# Designing an antibody Fv against a Campylobacter Arm DNA-binding domain-containing protein

The target is an Arm DNA-binding domain-containing protein from Campylobacter, or possibly one domain of it. Its binding site spans strands, helical surface and loops, mixing hydrophobic side chains with arginines and lysines.

Target sequence: MLTQKDIDNLEIKDKRYMISVGEPKELYVRVNPTGKKVFYLRTSKFKNFITIGECQKGVLNVTNAREKAKDLLNQCMMENLSAKMIRL

Starting Fv: VH: QVQLVQSGAEVKKPGSSVKVSCKASGGIFIISTISWVRQAPGQGLEWMGGIYPLVKIANYAQKFQGRVTITADESTSTAYMELSSLRSEDTAVYYCARHINIISPGRGSDSYGFDIWGQGTTVTVSS VL: QSALTQPASVSASPGQSITISCTGTSSDIGDDALWSWYQQHPGKAPKLLIFDASRRPSGVSHRFSGSKSGNTASLTISGLQAEDEADYYCSSKTGPNSIVFGTGTKVTVL

Modelled complex:
Amino acid sequence: MLTQKDIDNLEIKDKRYMISVGEPKELYVRVNPTGKKVFYLRTSKFKNFITIGECQKGVLNVTNAREKAKDLLNQCMMENLSAKMIRL
Amino acid sequence: QVQLVQSGAEVKKPGSSVKVSCKASGGIFIISTISWVRQAPGQGLEWMGGIYPLVKIANYAQKFQGRVTITADESTSTAYMELSSLRSEDTAVYYCARHINIISPGRGSDSYGFDIWGQGTTVTVSS
Amino acid sequence: QSALTQPASVSASPGQSITISCTGTSSDIGDDALWSWYQQHPGKAPKLLIFDASRRPSGVSHRFSGSKSGNTASLTISGLQAEDEADYYCSSKTGPNSIVFGTGTKVTVL
Repeated sequence: MLTQKDIDNLEIKDKRYMISVGEPKELYVRVNPTGKKVFYLRTSKFKNFITIGECQKGVLNVTNAREKAKDLLNQCMMENLSAKMIRL
Repeated sequence: QVQLVQSGAEVKKPGSSVKVSCKASGGIFIISTISWVRQAPGQGLEWMGGIYPLVKIANYAQKFQGRVTITADESTSTAYMELSSLRSEDTAVYYCARHINIISPGRGSDSYGFDIWGQGTTVTVSS
Repeated sequence: QSALTQPASVSASPGQSITISCTGTSSDIGDDALWSWYQQHPGKAPKLLIFDASRRPSGVSHRFSGSKSGNTASLTISGLQAEDEADYYCSSKTGPNSIVFGTGTKVTVL
């Protein structure tokens, strides 16, 4: 399970990469070459990662992202997610 | 199937405020950013701001910072935009539009595009 | 905060191809900018034509294609048809409060 300190210390690479935060296991952080870090949620019900938001001090940290990820996973609205509801 | 339905036209006096609603149906509100985009008569599109209901974070264009408030009510799947201290220059059609917060299919990059638009709300500011 | 620059108008005959440019400021916005294009007929809401610089949503004709290079995005309409007569807007996103639209291009089919 990554802490906010762990996330702040993630290496910035030439190509963006994504790693699991560990708890919940469906929560990921992507590190962009610019240094921007973005939280994503992966579920078996939906083939796309759901974007939670950019990691920003005082706005969204790993603790908040973990709470939102767990809420989304637990709610019945995950049963309402489908490719038909995403018009792209 | 997926729709954004906005509240009706408004006629306002200078110095007053207007609050426009945008109700989402048939789609996934919680993971959608709802943005507000206005268009003055004969003019182009202007992004005002948006809200992401999942995280309850609103973001605003610098031009509107301090005059606009964007909120969302998850229980009704409705977003709101309130513009205060109205002036004649605020006469426009106000659209809500959504983009769904996912990684683009097959690319692994963030997706960006307003794929669903409301019908527009005409706000007229006249003395 | 600054609008993206587009040509004010473009015209061509049916069957021809046109390209609309959309140029950001000269400031370094990086390769992280996300681009989209919209079609708007008079009295109607905009319709998404292109997202992520070059991708078409389902239901949008293959006659529409998009590309980007540096601070410039381009929309190409091939096989121009009468119904393509409309206003066209680009948009870029570089951050949560850094969304801008272009100045708009009126396309006329001669």

Binder residues carry H: for the heavy chain or L: for the light chain, and target residues have no prefix. Numbering is sequential along each chain. All structures and outcomes here are computed from models of the interface, not measured.

## 1. Heavy position 52 and light position 57

In CDR-H2, H:Tyr52 hydrogen-bonds to the Thr51 backbone and rests against Thr51 and Ile52, while L:Pro57 in CDR-L2 makes no consistent contact. What follows from changing H:tyrosine 52 to phenylalanine and L:proline 57 to lysine?

The variant ranks worse than the starting design, which remains the running best. It has no reliably modelled binding position. Losing the tyrosine hydroxyl may contribute, but this variant cannot separate the substitutions.

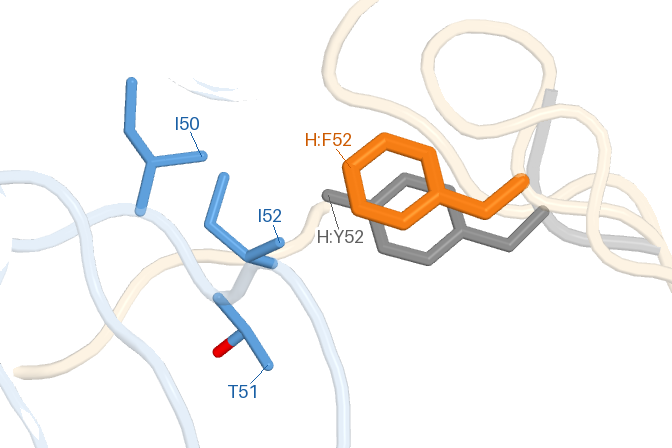
H:tyrosine 52 to phenylalanine, with the old side chain gray, the new one orange, and target Ile50, Thr51 and Ile52 blue. Dashes in these pictures mark polar contacts in a single prediction; the text counts only contacts that most of the models share.

## 2. Heavy position 55

H:Val55 in CDR-H2 touches Ile52. How does changing H:valine 55 to leucine affect the design?

Predicted affinity is higher, and this variant becomes the running best. H:Leu55 keeps Ile52 and reaches Lys68, which also gains a hydrogen bond with the H:Leu54 backbone, although H:Ile57 loses Val59. The longer side chain probably spans the space between strand and helix better.

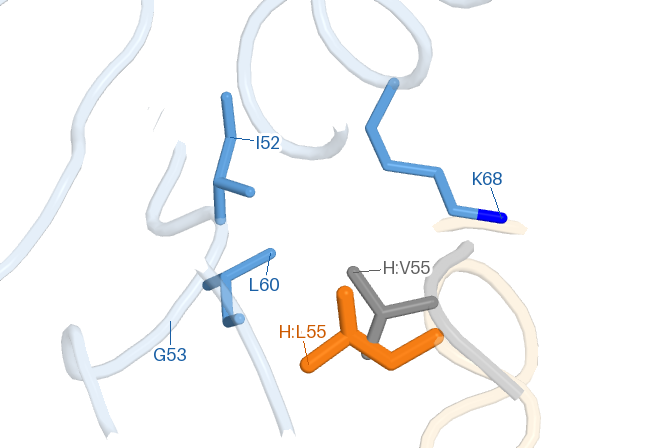
H:valine 55 to leucine, beside target Ile52, Leu60 and Lys68.

## 3. Heavy position 52

In the running best, H:Tyr52 still bonds to the Thr51 backbone. What is the effect of H:tyrosine 52 to glutamine?

It comes out far behind in the prediction and is dropped. The modelled complex is too uncertain to read contacts from. Glutamine can form hydrogen bonds, but may lack the reach and rigidity needed here.

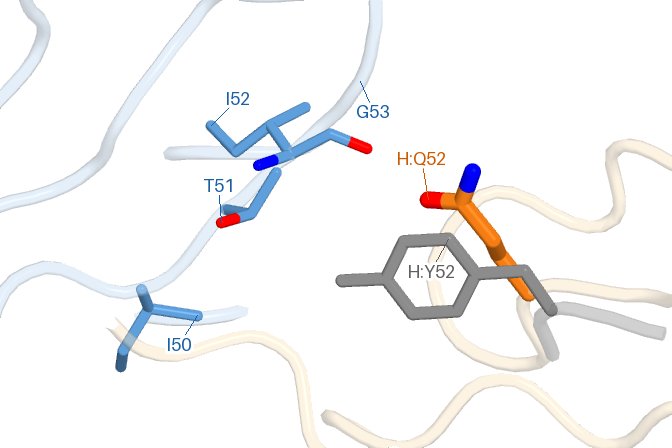
H:tyrosine 52 to glutamine, with target Ile50 through Gly53.

## 4. Heavy position 110

H:Asp110 in CDR-H3 hydrogen-bonds to Tyr40. How does H:aspartate 110 to tryptophan fare?

The substitution is computed to be strongly unfavorable and is not kept. No dependable arrangement of the partners emerges. A bulky indole plausibly fits poorly where a small carboxylate meets a hydroxyl.

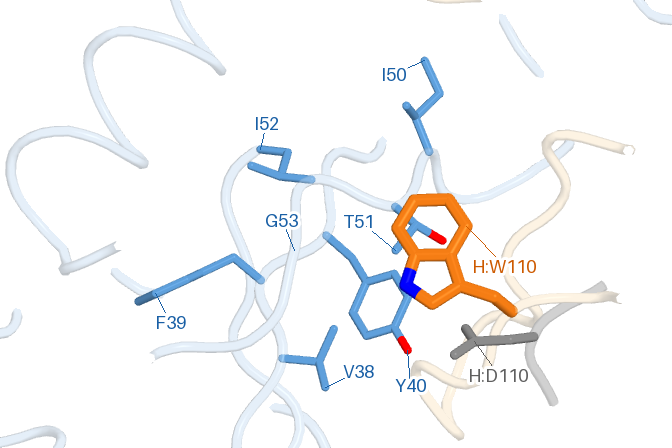
H:aspartate 110 to tryptophan, overlaid on the earlier design's pose near target Tyr40 and Thr51.

## 5. Heavy position 102

H:Ile102 in CDR-H3 lies against Asn48, Ile50 and Ile86. What does moving its branch point, with H:isoleucine 102 to leucine, do?

Predicted affinity is about the same, so the running best stands. Leucine touches the same residues. Elsewhere, H:Pro105 meets Lys47 and H:Asp110 gains a salt bridge with Lys36, while H:Ile31 loses Leu72 and backbone bonds from CDR-H3 to Asn48 and Arg16 disappear. The patch seems to accept either isomer.

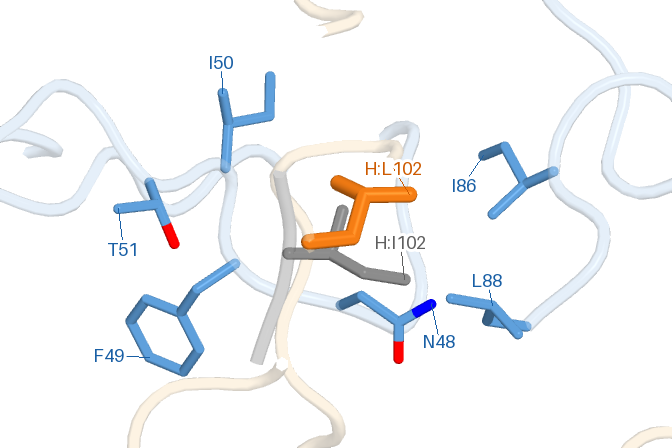
H:isoleucine 102 to leucine, among target Asn48, Ile50 and Ile86.

## 6. Heavy position 54

H:Leu54 in CDR-H2 nestles against Ile52, Lys68 and Leu72, and its backbone bonds to Lys68. What comes of H:leucine 54 to aspartate?

The variant ranks far worse and is set aside, with its placement on the target unresolved. Although Lys68 offers an opposite charge, the patch is largely hydrophobic, so burying a carboxylate there is probably costly.

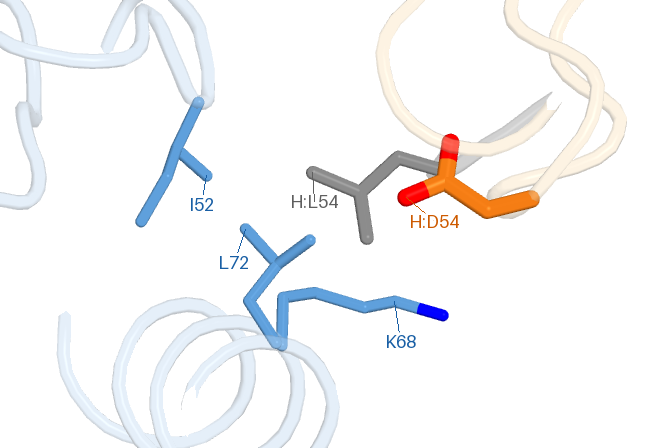
H:leucine 54 to aspartate, superimposed on the earlier design's pose with target Ile52, Lys68 and Leu72.

## 7. Heavy position 31

H:Ile31 in CDR-H1 contacts Ile50 and Leu72. How does H:isoleucine 31 to valine compare?

It is expected to hurt, so isoleucine stays. The model gives no trustworthy contacts, but valine is one carbon smaller and may fill this hydrophobic space less well.

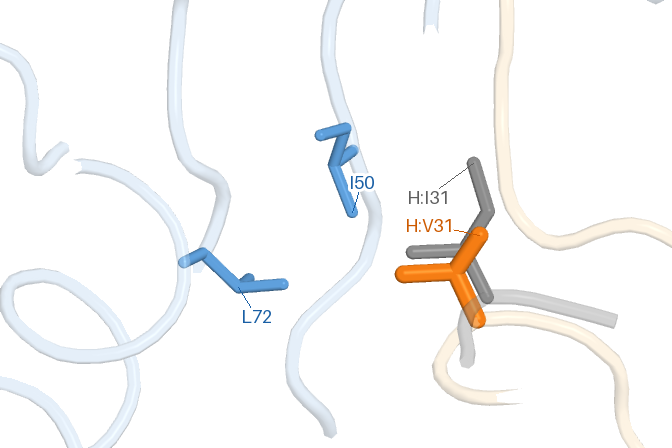
H:isoleucine 31 to valine, next to target Ile50 and Leu72.

## 8. Heavy positions 30 and 99

H:Ile30 in CDR-H1 touches Leu72, whereas H:His99 in CDR-H3 has no regular target partner. What happens with H:isoleucine 30 to arginine plus H:histidine 99 to arginine?

Predicted affinity is much lower, and neither substitution is carried forward. The binding geometry is uncertain. Extra positive charge may suit this already basic site poorly, though either substitution could be responsible.

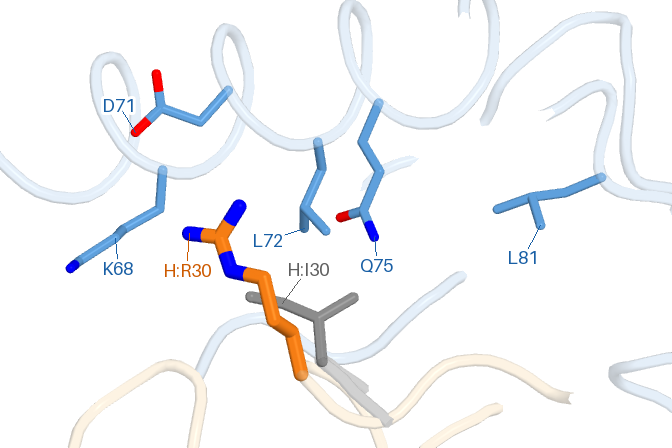
H:isoleucine 30 to arginine, near target Lys68, Asp71, Leu72 and Gln75.

## 9. Heavy position 103

H:Ile103 in CDR-H3 sits against Tyr40 and Phe49, and its backbone bonds to Asn48 and the Phe49 backbone. Where does H:isoleucine 103 to tyrosine rank?

It ranks far better and becomes the running best. H:Tyr103 loses the Asn48 bond but keeps the other contacts and extends to Met18 and Arg30. Among other shifts, H:Pro105 gains Phe49 and H:Ile31 trades Leu72 for Leu81. The larger side chain likely helps by covering more of the target's strands.

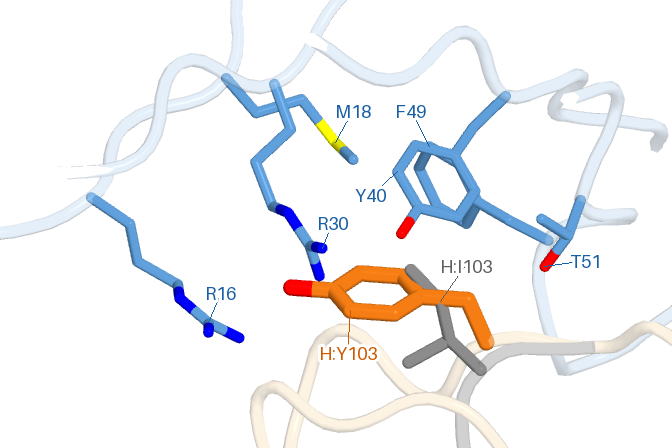
H:isoleucine 103 to tyrosine, with target Met18, Arg30, Tyr40 and Phe49.

## 10. Heavy position 52

With H:Tyr103 in place, H:Tyr52 bonds to the Thr51 backbone and touches Ile52. What does H:tyrosine 52 to glutamine do in this setting?

It is computed to be strongly unfavorable, and tyrosine is retained. H:Gln52 bonds to the backbone of Ile52 instead, and H:Asp110 also loses a bond to Thr51. This suggests that a bond to the neighboring residue cannot replace what tyrosine supplies.

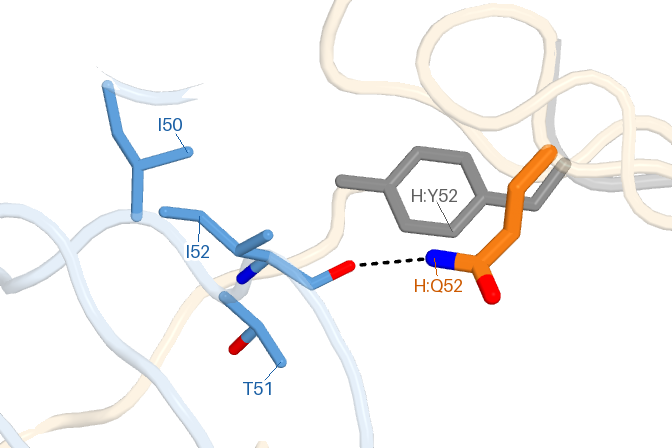
H:tyrosine 52 to glutamine, alongside target Ile50, Thr51 and Ile52.

## 11. Heavy position 31

H:Ile31 now rests on Ile50 and Leu81. What results from H:isoleucine 31 to lysine?

The variant falls far behind in the prediction and is discarded. Its complex cannot be modelled with confidence, but a charged amine is probably a poor match for these nonpolar neighbors.

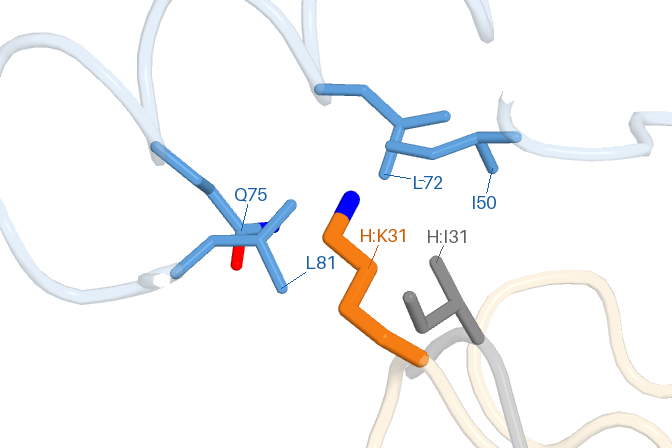
H:isoleucine 31 to lysine, placed on the earlier design's pose beside target Ile50, Leu72, Gln75 and Leu81.

## 12. Heavy positions 103 and 108

H:Tyr103 covers Met18, Arg30, Tyr40 and Phe49, while H:Gly108, also in CDR-H3, bonds through its backbone to Arg16. How do H:tyrosine 103 to methionine and H:glycine 108 to leucine fare together?

The pair comes out ahead in the prediction and gives the new running best. H:Met103 loses Arg30 but keeps the other packing and the backbone bond with Phe49. H:Leu108 lies against Arg16, Tyr17 and Met18, with its backbone bonding to Arg16 and Arg30. H:Asp110 loses its Thr51 bond. The added leucine packing may explain the gain, but neither substitution is tested alone.

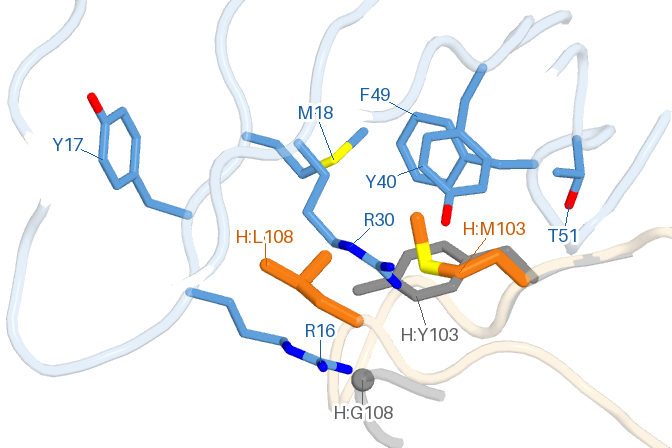
H:tyrosine 103 to methionine and H:glycine 108 to leucine, with target Arg16, Tyr17, Met18, Arg30, Tyr40 and Phe49.

## 13. Heavy positions 52 and 101

The Thr51 backbone bonds to H:Tyr52 and to the backbone of H:Asn101 in CDR-H3. What is the effect of H:tyrosine 52 to histidine with H:asparagine 101 to aspartate?

Predicted affinity is lower, leaving the running best unchanged. H:His52 makes no lasting contact, whereas H:Asp101 keeps the backbone pairing and adds contact with Thr51. Nearby, H:Leu54 leaves Ile52 and Lys68 and meets Gln75. Losing the tyrosine bond is a plausible cause, though the new charge could also matter.

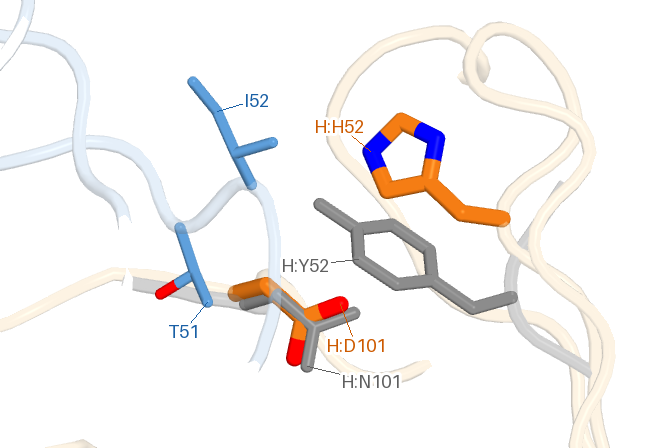
H:asparagine 101 to aspartate and H:tyrosine 52 to histidine, by target Thr51 and Ile52.

## 14. Light position 29

L:Ile29 in CDR-L1 has no persistent contact with the target. How does L:isoleucine 29 to methionine compare?

It ranks about level and is not adopted. Methionine does not engage the target either, which probably explains the neutral result.

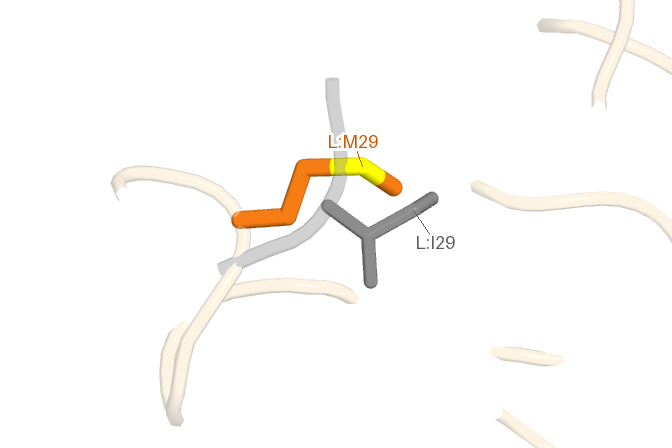
L:isoleucine 29 to methionine, with no target residue near enough to draw.

## 15. Heavy position 52

H:Tyr52 retains its bond to the Thr51 backbone. What does H:tyrosine 52 to phenylalanine do on its own?

The substitution is expected to hurt and is left out. H:Phe52 touches Ile52 but cannot make the hydrogen bond. H:Asn101 gains a backbone bond to Thr51 and H:Met103 reaches Arg30, apparently without compensating. Since only the hydroxyl is removed, its bond likely matters.

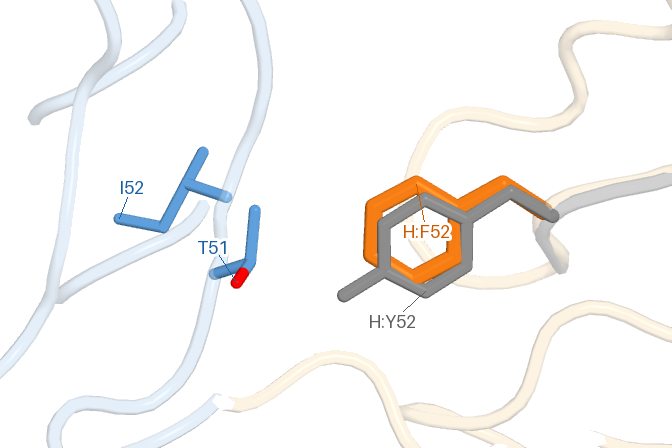
H:tyrosine 52 to phenylalanine, next to target Thr51 and Ile52.

## 16. Heavy position 102

H:Ile102 now contacts Asn48 and Ile86. How does H:isoleucine 102 to leucine fare alongside H:Met103 and H:Leu108?

Predicted affinity is essentially unchanged, and isoleucine stays. H:Leu102 adds Ile50 and H:Ile28 gains Phe46, while L:Asp32 loses a salt bridge with Arg16. Both isomers again appear to fit comparably.

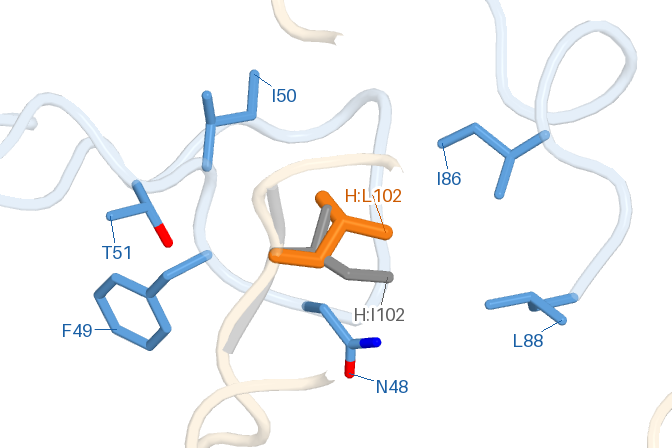
H:isoleucine 102 to leucine, near target Asn48, Ile50 and Ile86.

## The best design and what the predictions favor

Variant 12 is the best overall, ranking far better than the start, with a confidently predicted interface. Its net substitutions are H:valine 55 to leucine, H:isoleucine 103 to methionine and H:glycine 108 to leucine.

Final Fv: VH: QVQLVQSGAEVKKPGSSVKVSCKASGGIFIISTISWVRQAPGQGLEWMGGIYPLLKIANYAQKFQGRVTITADESTSTAYMELSSLRSEDTAVYYCARHINIMSPGRLSDSYGFDIWGQGTTVTVSS VL: QSALTQPASVSASPGQSITISCTGTSSDIGDDALWSWYQQHPGKAPKLLIFDASRRPSGVSHRFSGSKSGNTASLTISGLQAEDEADYYCSSKTGPNSIVFGTGTKVTVL

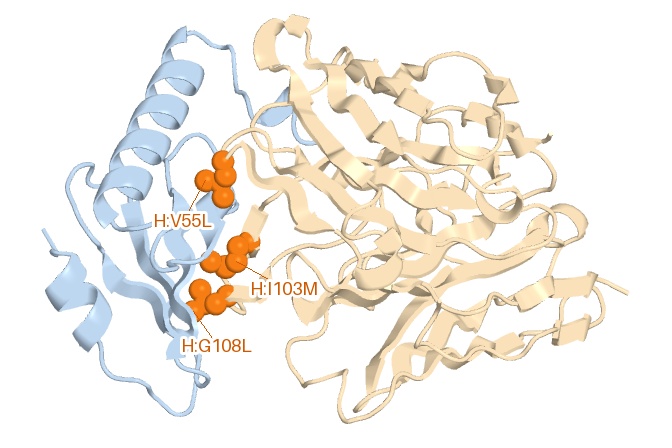
The whole final complex, with the target pale blue, the binder pale orange and side chains that differ from the start as orange spheres.

The predictions favor a binder that hydrogen-bonds to the target's backbone at Phe49 and Thr51 and surrounds those bonds with hydrophobic packing. The backbones of H:Asn101 and H:Met103 supply bonds, as does the H:Tyr52 side chain. Tyrosine outranks every replacement tried at that position, suggesting that both ring and hydroxyl count.

Toward Ile50, Ile52 and the helix bearing Lys68 and Leu72, the favored side chains are aliphatic: H:Ile31, H:Leu54 and H:Leu55. Position H:102 takes isoleucine or leucine about equally. At H:103, the better designs have a side chain long enough to reach Met18, either tyrosine or, better still, methionine paired with H:Leu108. Small, acidic H:Asp110 complements Tyr40 and Arg30.

The predictions argue against putting charge on the hydrophobic contacts at H:31 and H:54, shortening H:Ile31, placing tryptophan at H:110, adding arginines at H:30 and H:99 together, or giving up the hydroxyl of H:Tyr52.